Side-chain changes in a minibinder against Halorubrum Dam

The target was DNA N-6-adenine-methyltransferase (Dam) from Halorubrum, or possibly one domain of it. The binding site was a mostly helical surface where small residues lay beside methionine and aromatic side chains, with some positive charge and nearby loops.

Target sequence: MSTDDTTSTTVDGTSMAFVANKKKDSWRTPPALYEPIAEAVDGIDLDPCAGPPGDRLELPGDAEPADDLPPTDIADRNVMPWEDGLSIQWNTDDVFVNPAFSEVGKWLAMAVGAWMAGDANRVFFVTAANTGTLSWYHRWIASFASVTYFTGPRQNYIDPETGELASGVSFNTAVSVFGTIPESLAKYWKQEGDLVVRPWNAGGIVEDGGGP

Starting binder, 94 residues: SKDYENSFVLSMRFVNEELDFTVDLRLNRDDESLVEYSYEAKDKSVFSDPEKGRLVRFVALFAAELAEYMSVKEIIEAVEKIAKHQGLEFSYSI

In silico complex, binder last:
Amino acid sequence: MSTDDTTSTTVDGTSMAFVANKKKDSWRTPPALYEPIAEAVDGIDLDPCAGPPGDRLELPGDAEPADDLPPTDIADRNVMPWEDGLSIQWNTDDVFVNPAFSEVGKWLAMAVGAWMAGDANRVFFVTAANTGTLSWYHRWIASFASVTYFTGPRQNYIDPETGELASGVSFNTAVSVFGTIPESLAKYWKQEGDLVVRPWNAGGIVEDGGGP
Amino acid sequence: SKDYENSFVLSMRFVNEELDFTVDLRLNRDDESLVEYSYEAKDKSVFSDPEKGRLVRFVALFAAELAEYMSVKEIIEAVEKIAKHQGLEFSYSI
């Protein structure tokens, strides 16, 4: 564990701070969303764009992060913002990606590319649910994801300034899957929100205990 | 649109028993930014096949997207990994 003290020397810690470009780029996936995924696939192997811990997050303006934000180390391997998750080989089974909103297109291309290259066997990709006119949705998600889960209200993003579910927003969260999902997760998602299935795309719903 | 007079083309070809297609990226000579991209298949009917059409369009879109973030060498390396995994013979020219 490195020190969390940001008053340390530049060698020690200042390069580890992450400064959000926009307030919404720092919004977090709630445990209610990623925990059922982790349970269904017996743990998440990689988060290539993990958010910073709360004590290393800088919000725009004078805003301060809340003290009790959910953890950002939800996978076995978590690539922090001061590391470059795009420069590493993923080489794993289950990948969870929740990128900054401003970088969704880039991360989608890389995630689908990793999946198509066999570098990830299954990708769970988190986005805002505003899908109708966005080029990255049509280009990557509608074209290649086997399913997309549009969350119910309890699973929306968490505003890091308050530590609470984001309010006053025009969108909820969506999780798109490149690859397969267990039937039990699909049923749970259908009960909790809305599940779009794309039978012409590769992957899809499989019996529990099947691999990616 | 970008300056065509100061550009070059990275041409990538993908071949197996069922597919023979090319993806061309026109790139600025100074900074390698994307000017335009195109793709063509020898047999146009592949675009009506859901799996084959999707693969051709994916490779083209993926290569074009990488041009915003990566060097020519990195684009070639990433695309070659996909080609290998998808069972496609890969070649390129500049």

One stretch of the target site ran from Gly105 to Gly118, another included Arg139, Trp140, Ser143 and Phe144, and a loop supplied Trp200 to Ala202. The binder faced them with its second and third helices. Below, every residue numbered above 100 is the target's, and every change is in the binder. All structures were modeled, so each effect on binding is a prediction, not a measurement.

1. The first mutant changed leucine 61 to tyrosine in helix 2, where the leucine had rested against the target's Trp140. Predicted affinity rose, and this became the running best. Tyr61 touched both Trp140 and Arg139, and helix 3 added contacts with Met116 and Ala117. The broader ring may have covered the surface well enough to offset the loss of Arg54's hydrogen bond to Trp200 and Glu65's salt bridge to Arg139.

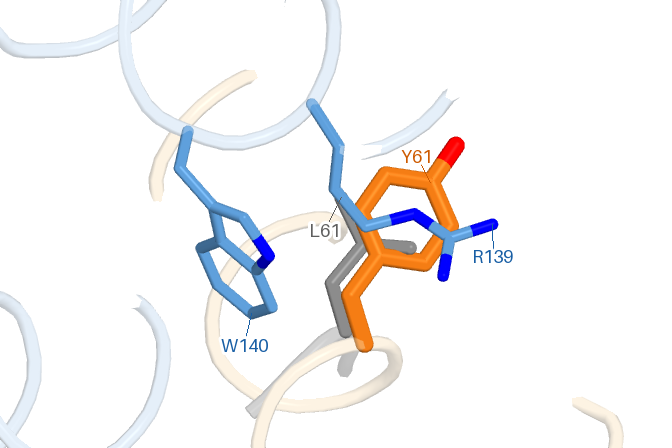
Leucine 61 (gray) to tyrosine (orange), with target Arg139 and Trp140 in blue. These views use one predicted model apiece and draw its polar contacts as dashes; the text follows the consensus of the predictions, so the two can differ.

2. Next came phenylalanine 62 to tyrosine, at a helix 2 position lying against the target's Ala109 and Gly113. Computed binding stayed about level, and the change was not kept. Tyr62 had the same partners and made no hydrogen bond to the target, so its hydroxyl apparently added little.

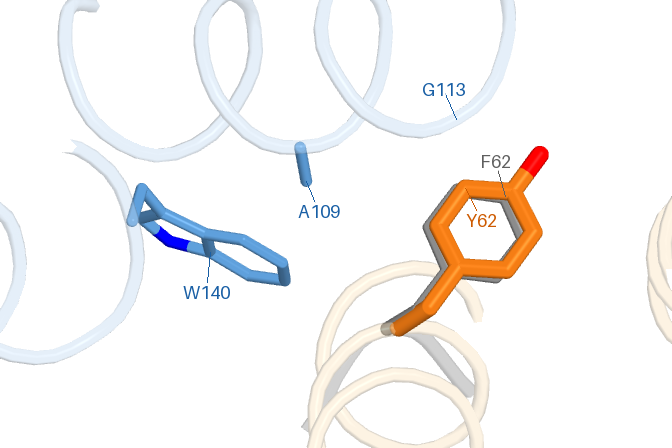
Phenylalanine 62 to tyrosine, with target Ala109, Gly113 and Trp140.

3. Changing glutamate 65 to aspartate shortened a helix 2 side chain that had touched Ala109 and hydrogen-bonded to the backbone of Lys106. The mutant was inferior to the running best by the score. Asp65 instead formed a salt bridge with Arg139 and a hydrogen bond with Trp140. In this pose, those links were perhaps worth less than the ones given up.

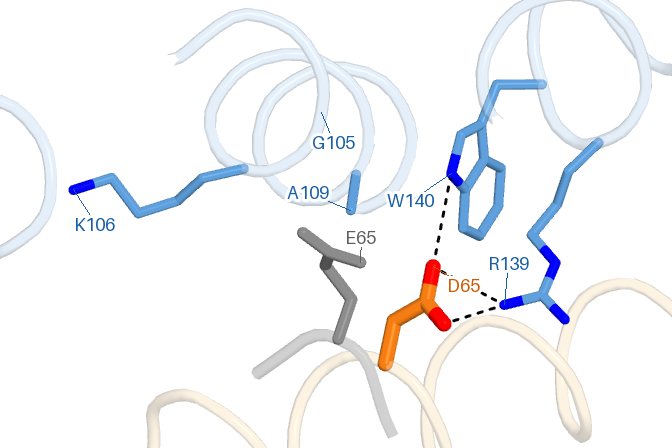
Glutamate 65 to aspartate, with target Lys106, Ala109, Arg139 and Trp140.

4. This mutant combined tyrosine 61 to phenylalanine, phenylalanine 62 to tryptophan and tyrosine 69 to phenylalanine along helix 2. Tyr61 had touched Arg139 and Trp140, Phe62 had covered Ala109 and Gly113, and Tyr69 had met Lys106. Predicted affinity fell, and the set was dropped. Phe61 lost Trp140, while Trp62 picked it up and hydrogen-bonded to the Ala109 backbone, and Phe69 added Met110. Extra bulk or the missing hydroxyls could have been responsible.

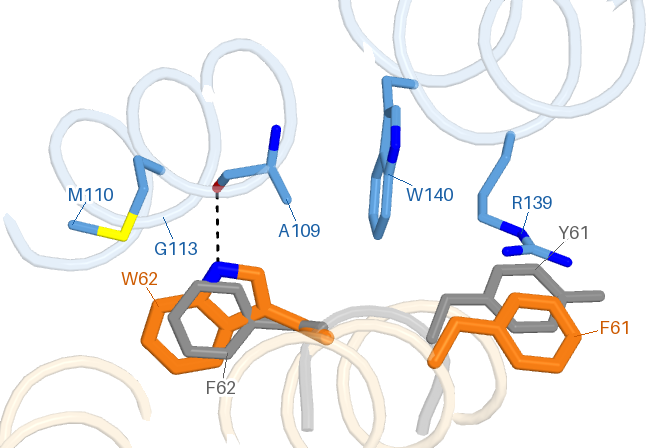
Phenylalanine 62 to tryptophan and tyrosine 61 to phenylalanine, with target Ala109, Gly113, Arg139 and Trp140.

5. In helix 3, glutamine 86 to arginine replaced a residue hydrogen-bonded to the target's Met116 backbone. The change was computed to be unfavorable. Arg86 kept that bond and also leaned on Met116, and new backbone hydrogen bonds appeared elsewhere. However, Ile82 lost Gly113 and His85 lost Met116, suggesting that the longer, charged residue disturbed its neighbors' packing.

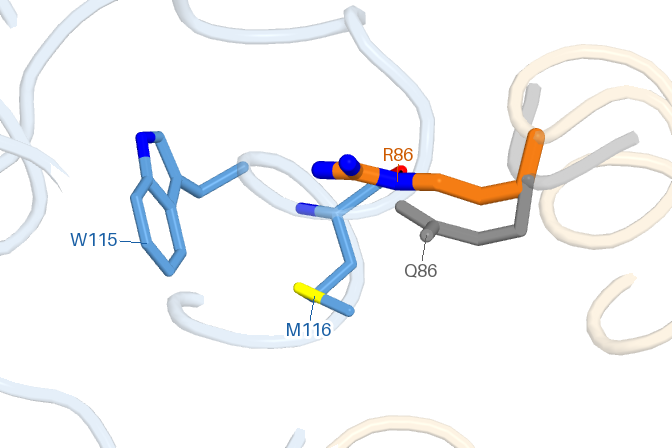
Glutamine 86 to arginine, with target Trp115 and Met116.

6. Arginine 54 to leucine and glutamate 65 to phenylalanine in helix 2 came with histidine 85 to lysine in helix 3. Arg54 had touched Phe144 and hydrogen-bonded to Asn201 and the Ser143 backbone, Glu65 had held Lys106 and Ala109, and His85 had covered Met116 through Gly118. Computed binding went down sharply. Leu54 touched only Ser143, Phe65 lay on Lys106, Ala109 and Met110, and Lys85 lost Gly118. Replacing hydrogen-bonding side chains with hydrocarbon plausibly contributed, though no change was isolated.

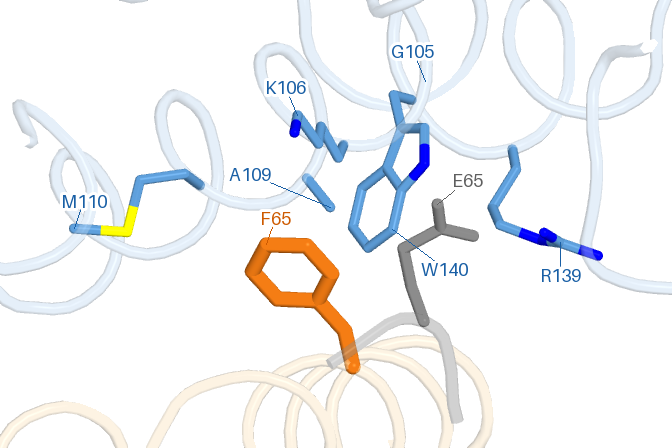
Glutamate 65 to phenylalanine, with target Lys106, Ala109 and Met110.

7. Phenylalanine 58 to asparagine put a small polar residue in helix 2, where the ring had contacted the target's Val112, Met116, Trp140 and Phe144. The mutant was superior by the score and became the running best. Asn58 retained only Phe144, and the binder shifted. Tyr61 left Trp140 for Ser143 and Phe144, while Arg54 gained Ala202 but lost Phe144 and its bond to Ser143. Removing the ring may have let the helix settle more comfortably, which the shrunken contacts at position 58 alone would not suggest.

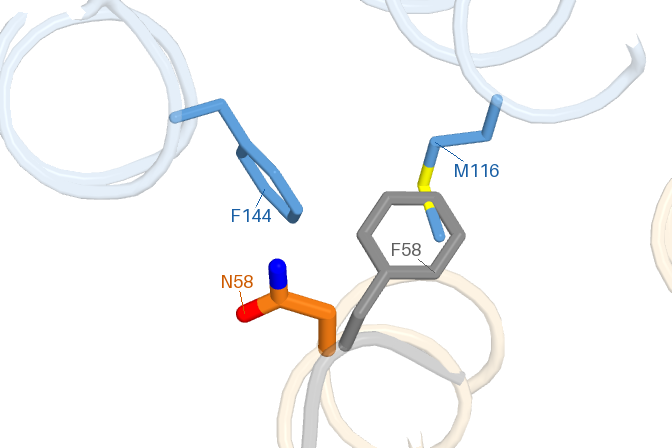
Phenylalanine 58 to asparagine, with target Met116 and Phe144 and the old binder laid onto the new pose.

8. Glutamate 65 to aspartate was now combined with leucine 66 to threonine and methionine 70 to asparagine. In the shifted pose, Glu65 had lain against Trp140 and formed a salt bridge with Arg139. Leu66 had only grazed Ala109 and Trp140, and Met70, in a loop, had no consistent target partner. Computed binding went up, and all three changes were carried forward. Asp65 still touched Arg139 and Trp140, but the salt bridge passed to the binder's Glu68, and Gln86 regained its bond to Met116. Thr66 and Asn70 engaged the target no more than their predecessors, so the benefit may have been indirect and could not be assigned to one change.

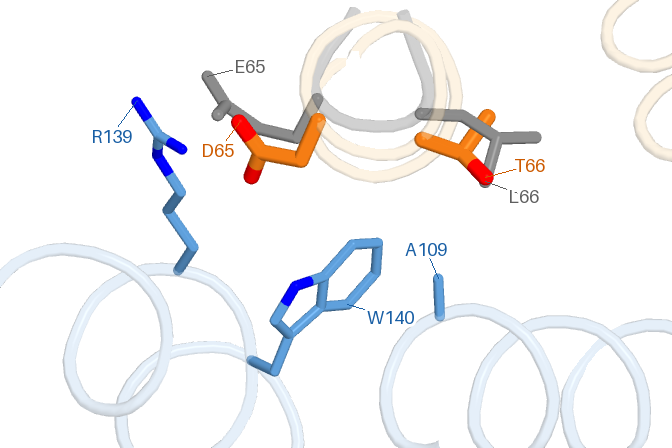
Glutamate 65 to aspartate and leucine 66 to threonine, with target Ala109, Arg139 and Trp140.

9. Histidine 85 to lysine was then tried alone, replacing a ring that had rested on the target's Ala117 and Gly118. Predicted affinity fell relative to the running best. Lys85 had the same partners, so the contacts did not explain the drop. A flat ring may suit these small residues better than a flexible, charged chain.

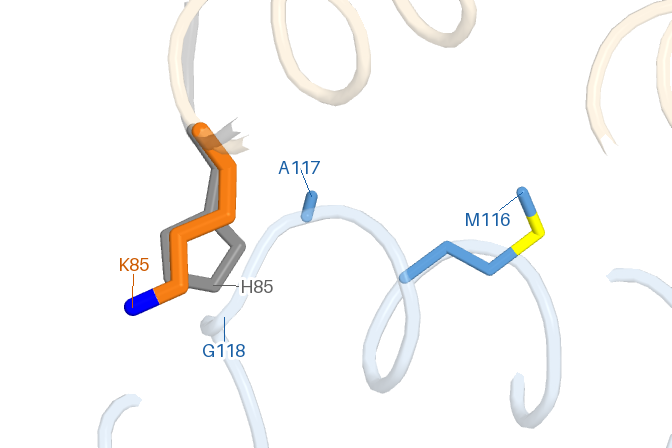
Histidine 85 to lysine, with target Met116, Ala117 and Gly118.

10. This mutant carried aspartate 65 to lysine, tyrosine 69 to glutamate and histidine 85 to threonine. Asp65 had touched Arg139 and Trp140, Tyr69 had covered Gly105, Lys106 and Ala109, and His85 had met Ala117 and Gly118. The combination was computed to be strongly unfavorable. The binder could not be placed reliably, leaving its new contacts unknown. Repulsion between Lys65 and Arg139, or the loss of the rings, might have contributed.

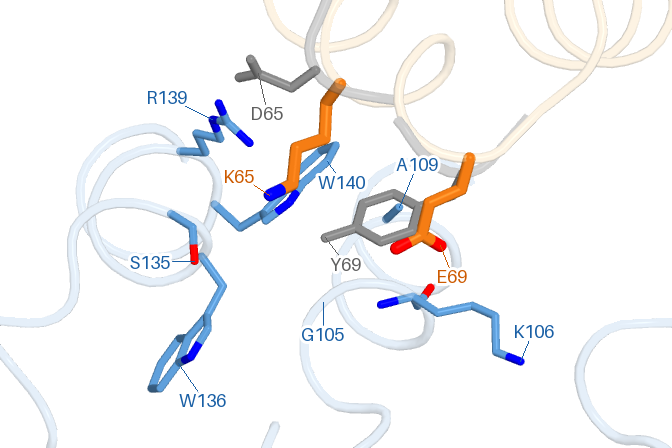
Tyrosine 69 to glutamate and aspartate 65 to lysine, laid onto the earlier pose, with target Lys106, Ala109, Arg139 and Trp140.

11. Arginine 54 to alanine, aspartate 65 to glutamate and isoleucine 82 to valine were made together. Arg54 had hydrogen-bonded to the Trp200 backbone and touched Asn201 and Ala202, Asp65 had met Arg139 and Trp140, and Ile82 in helix 3 had rested on Met116 and Ala117. By the score, the result was far inferior. Ala54 made no lasting target contact, whereas Glu65 added a salt bridge to Arg139 and Val82 kept the same partners. Losing hold of the target loop seemed the likeliest cause, but it was not tested separately.

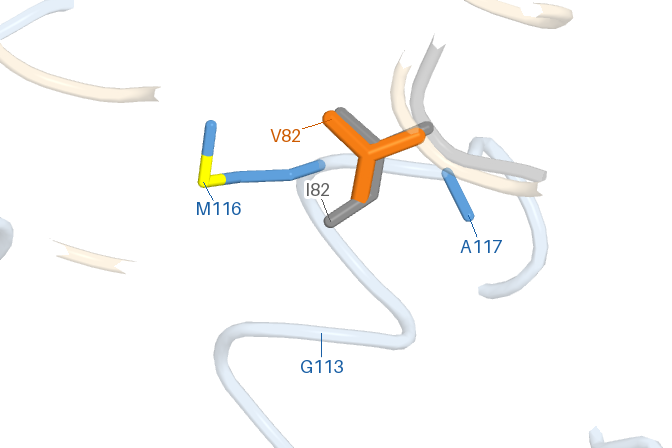
Isoleucine 82 to valine, with target Gly113, Met116 and Ala117.

12. Glutamate 68 to aspartate shortened the helix 2 residue paired with the target's Arg139. Predicted affinity was essentially unchanged, and the running best kept glutamate. Asp68 preserved the salt bridge, suggesting that charge mattered more here than length.

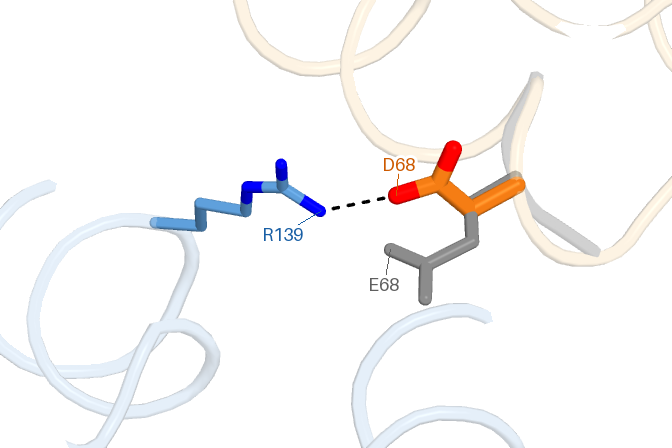
Glutamate 68 to aspartate, with target Arg139.

13. Phenylalanine 62 to leucine came with isoleucine 82 to methionine and glutamine 86 to histidine. Phe62 by now contacted Val112, Gly113, Met116 and Trp140, much of the patch once covered by Phe58. Ile82 had touched Met116 and Ala117, and Gln86 had bonded to the Met116 backbone. Computed binding went down steeply. Leu62 lost Val112 and Gly113, while Met82 and His86 preserved the earlier interactions. Reduced coverage at position 62 was a plausible, unproven cause, and a new salt bridge from Asp65 to Arg139 did not rescue the mutant.

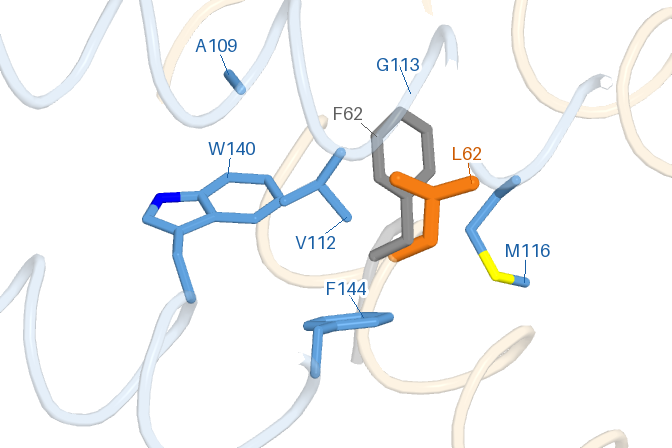
Phenylalanine 62 to leucine, with target Val112, Gly113, Met116 and Trp140.

14. Valine 59 to threonine exchanged a methyl for a hydroxyl at a helix 2 position that had just brushed the target's Met116. Predicted affinity fell a long way. Thr59 made similarly faint contact, and the salt bridge to Arg139 moved from Glu68 to Asp65. These contacts hardly explained so large an effect, though a polar group in nonpolar surroundings might have unsettled the binder's own packing.

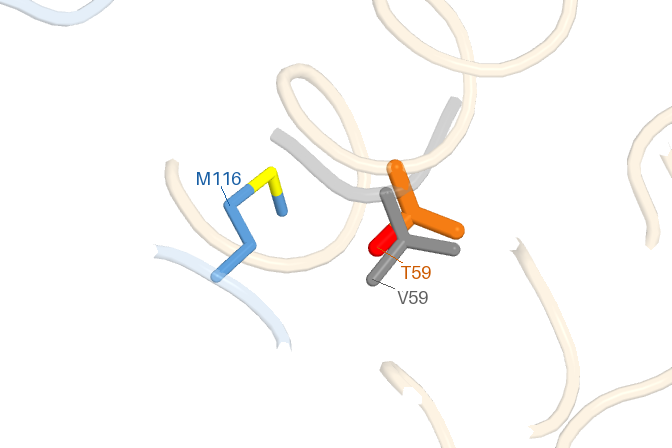
Valine 59 to threonine, with target Met116.

15. Tyrosine 69 to arginine replaced the ring lying across the target's Gly105, Lys106 and Ala109. This was computed to be highly unfavorable. Arg69 only skimmed Ala109, the binder moved, and Phe62 lost Val112 and Met116. The ring had probably helped seat helix 2, and a positive charge near Lys106 may have added to the cost.

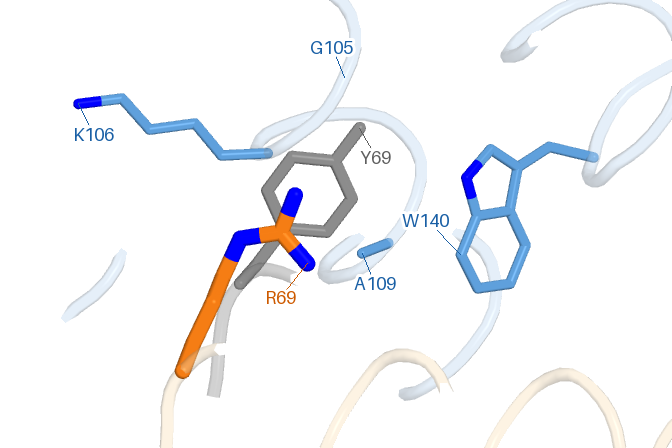
Tyrosine 69 to arginine, with target Gly105, Lys106, Ala109 and Trp140.

The overall best was mutant 8, which was far superior to the start by the score and had a confidently predicted interface. It carried leucine 61 to tyrosine, phenylalanine 58 to asparagine, glutamate 65 to aspartate, leucine 66 to threonine and methionine 70 to asparagine.

Final binder: SKDYENSFVLSMRFVNEELDFTVDLRLNRDDESLVEYSYEAKDKSVFSDPEKGRLVRNVAYFAADTAEYNSVKEIIEAVEKIAKHQGLEFSYSI

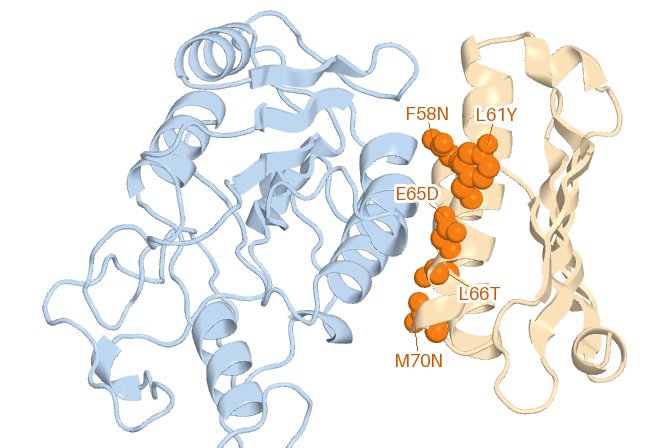
The final complex, with the target pale blue, the binder pale orange and side chains that differ from the start as orange spheres.

Against this target, the predictions favored aromatic rings at particular places on binder helix 2: Tyr61 against Phe144, Phe62 over Val112, Gly113, Met116 and Trp140, and Tyr69 across Gly105, Lys106 and Ala109. At position 58 they preferred the smaller asparagine to phenylalanine. They also favored designs with Arg54 reaching the Trp200 loop and acidic residues facing Arg139. Either acid served at 68, while aspartate at 65 was part of a gain only in the shifted pose and alongside other changes. On helix 3, the preferred set was Ile82, His85 and Gln86, covering Met116 through Gly118 and hydrogen-bonding to the backbone there.

The single changes to avoid, by these predictions, were arginine at 69 or 86, lysine at 85 and threonine in place of Val59. Shortening Arg54 or swapping Phe62 for leucine or tryptophan also looked risky, though that evidence came only from combined changes. An added salt bridge or hydrogen bond did not reliably raise predicted affinity when other contacts were lost with it.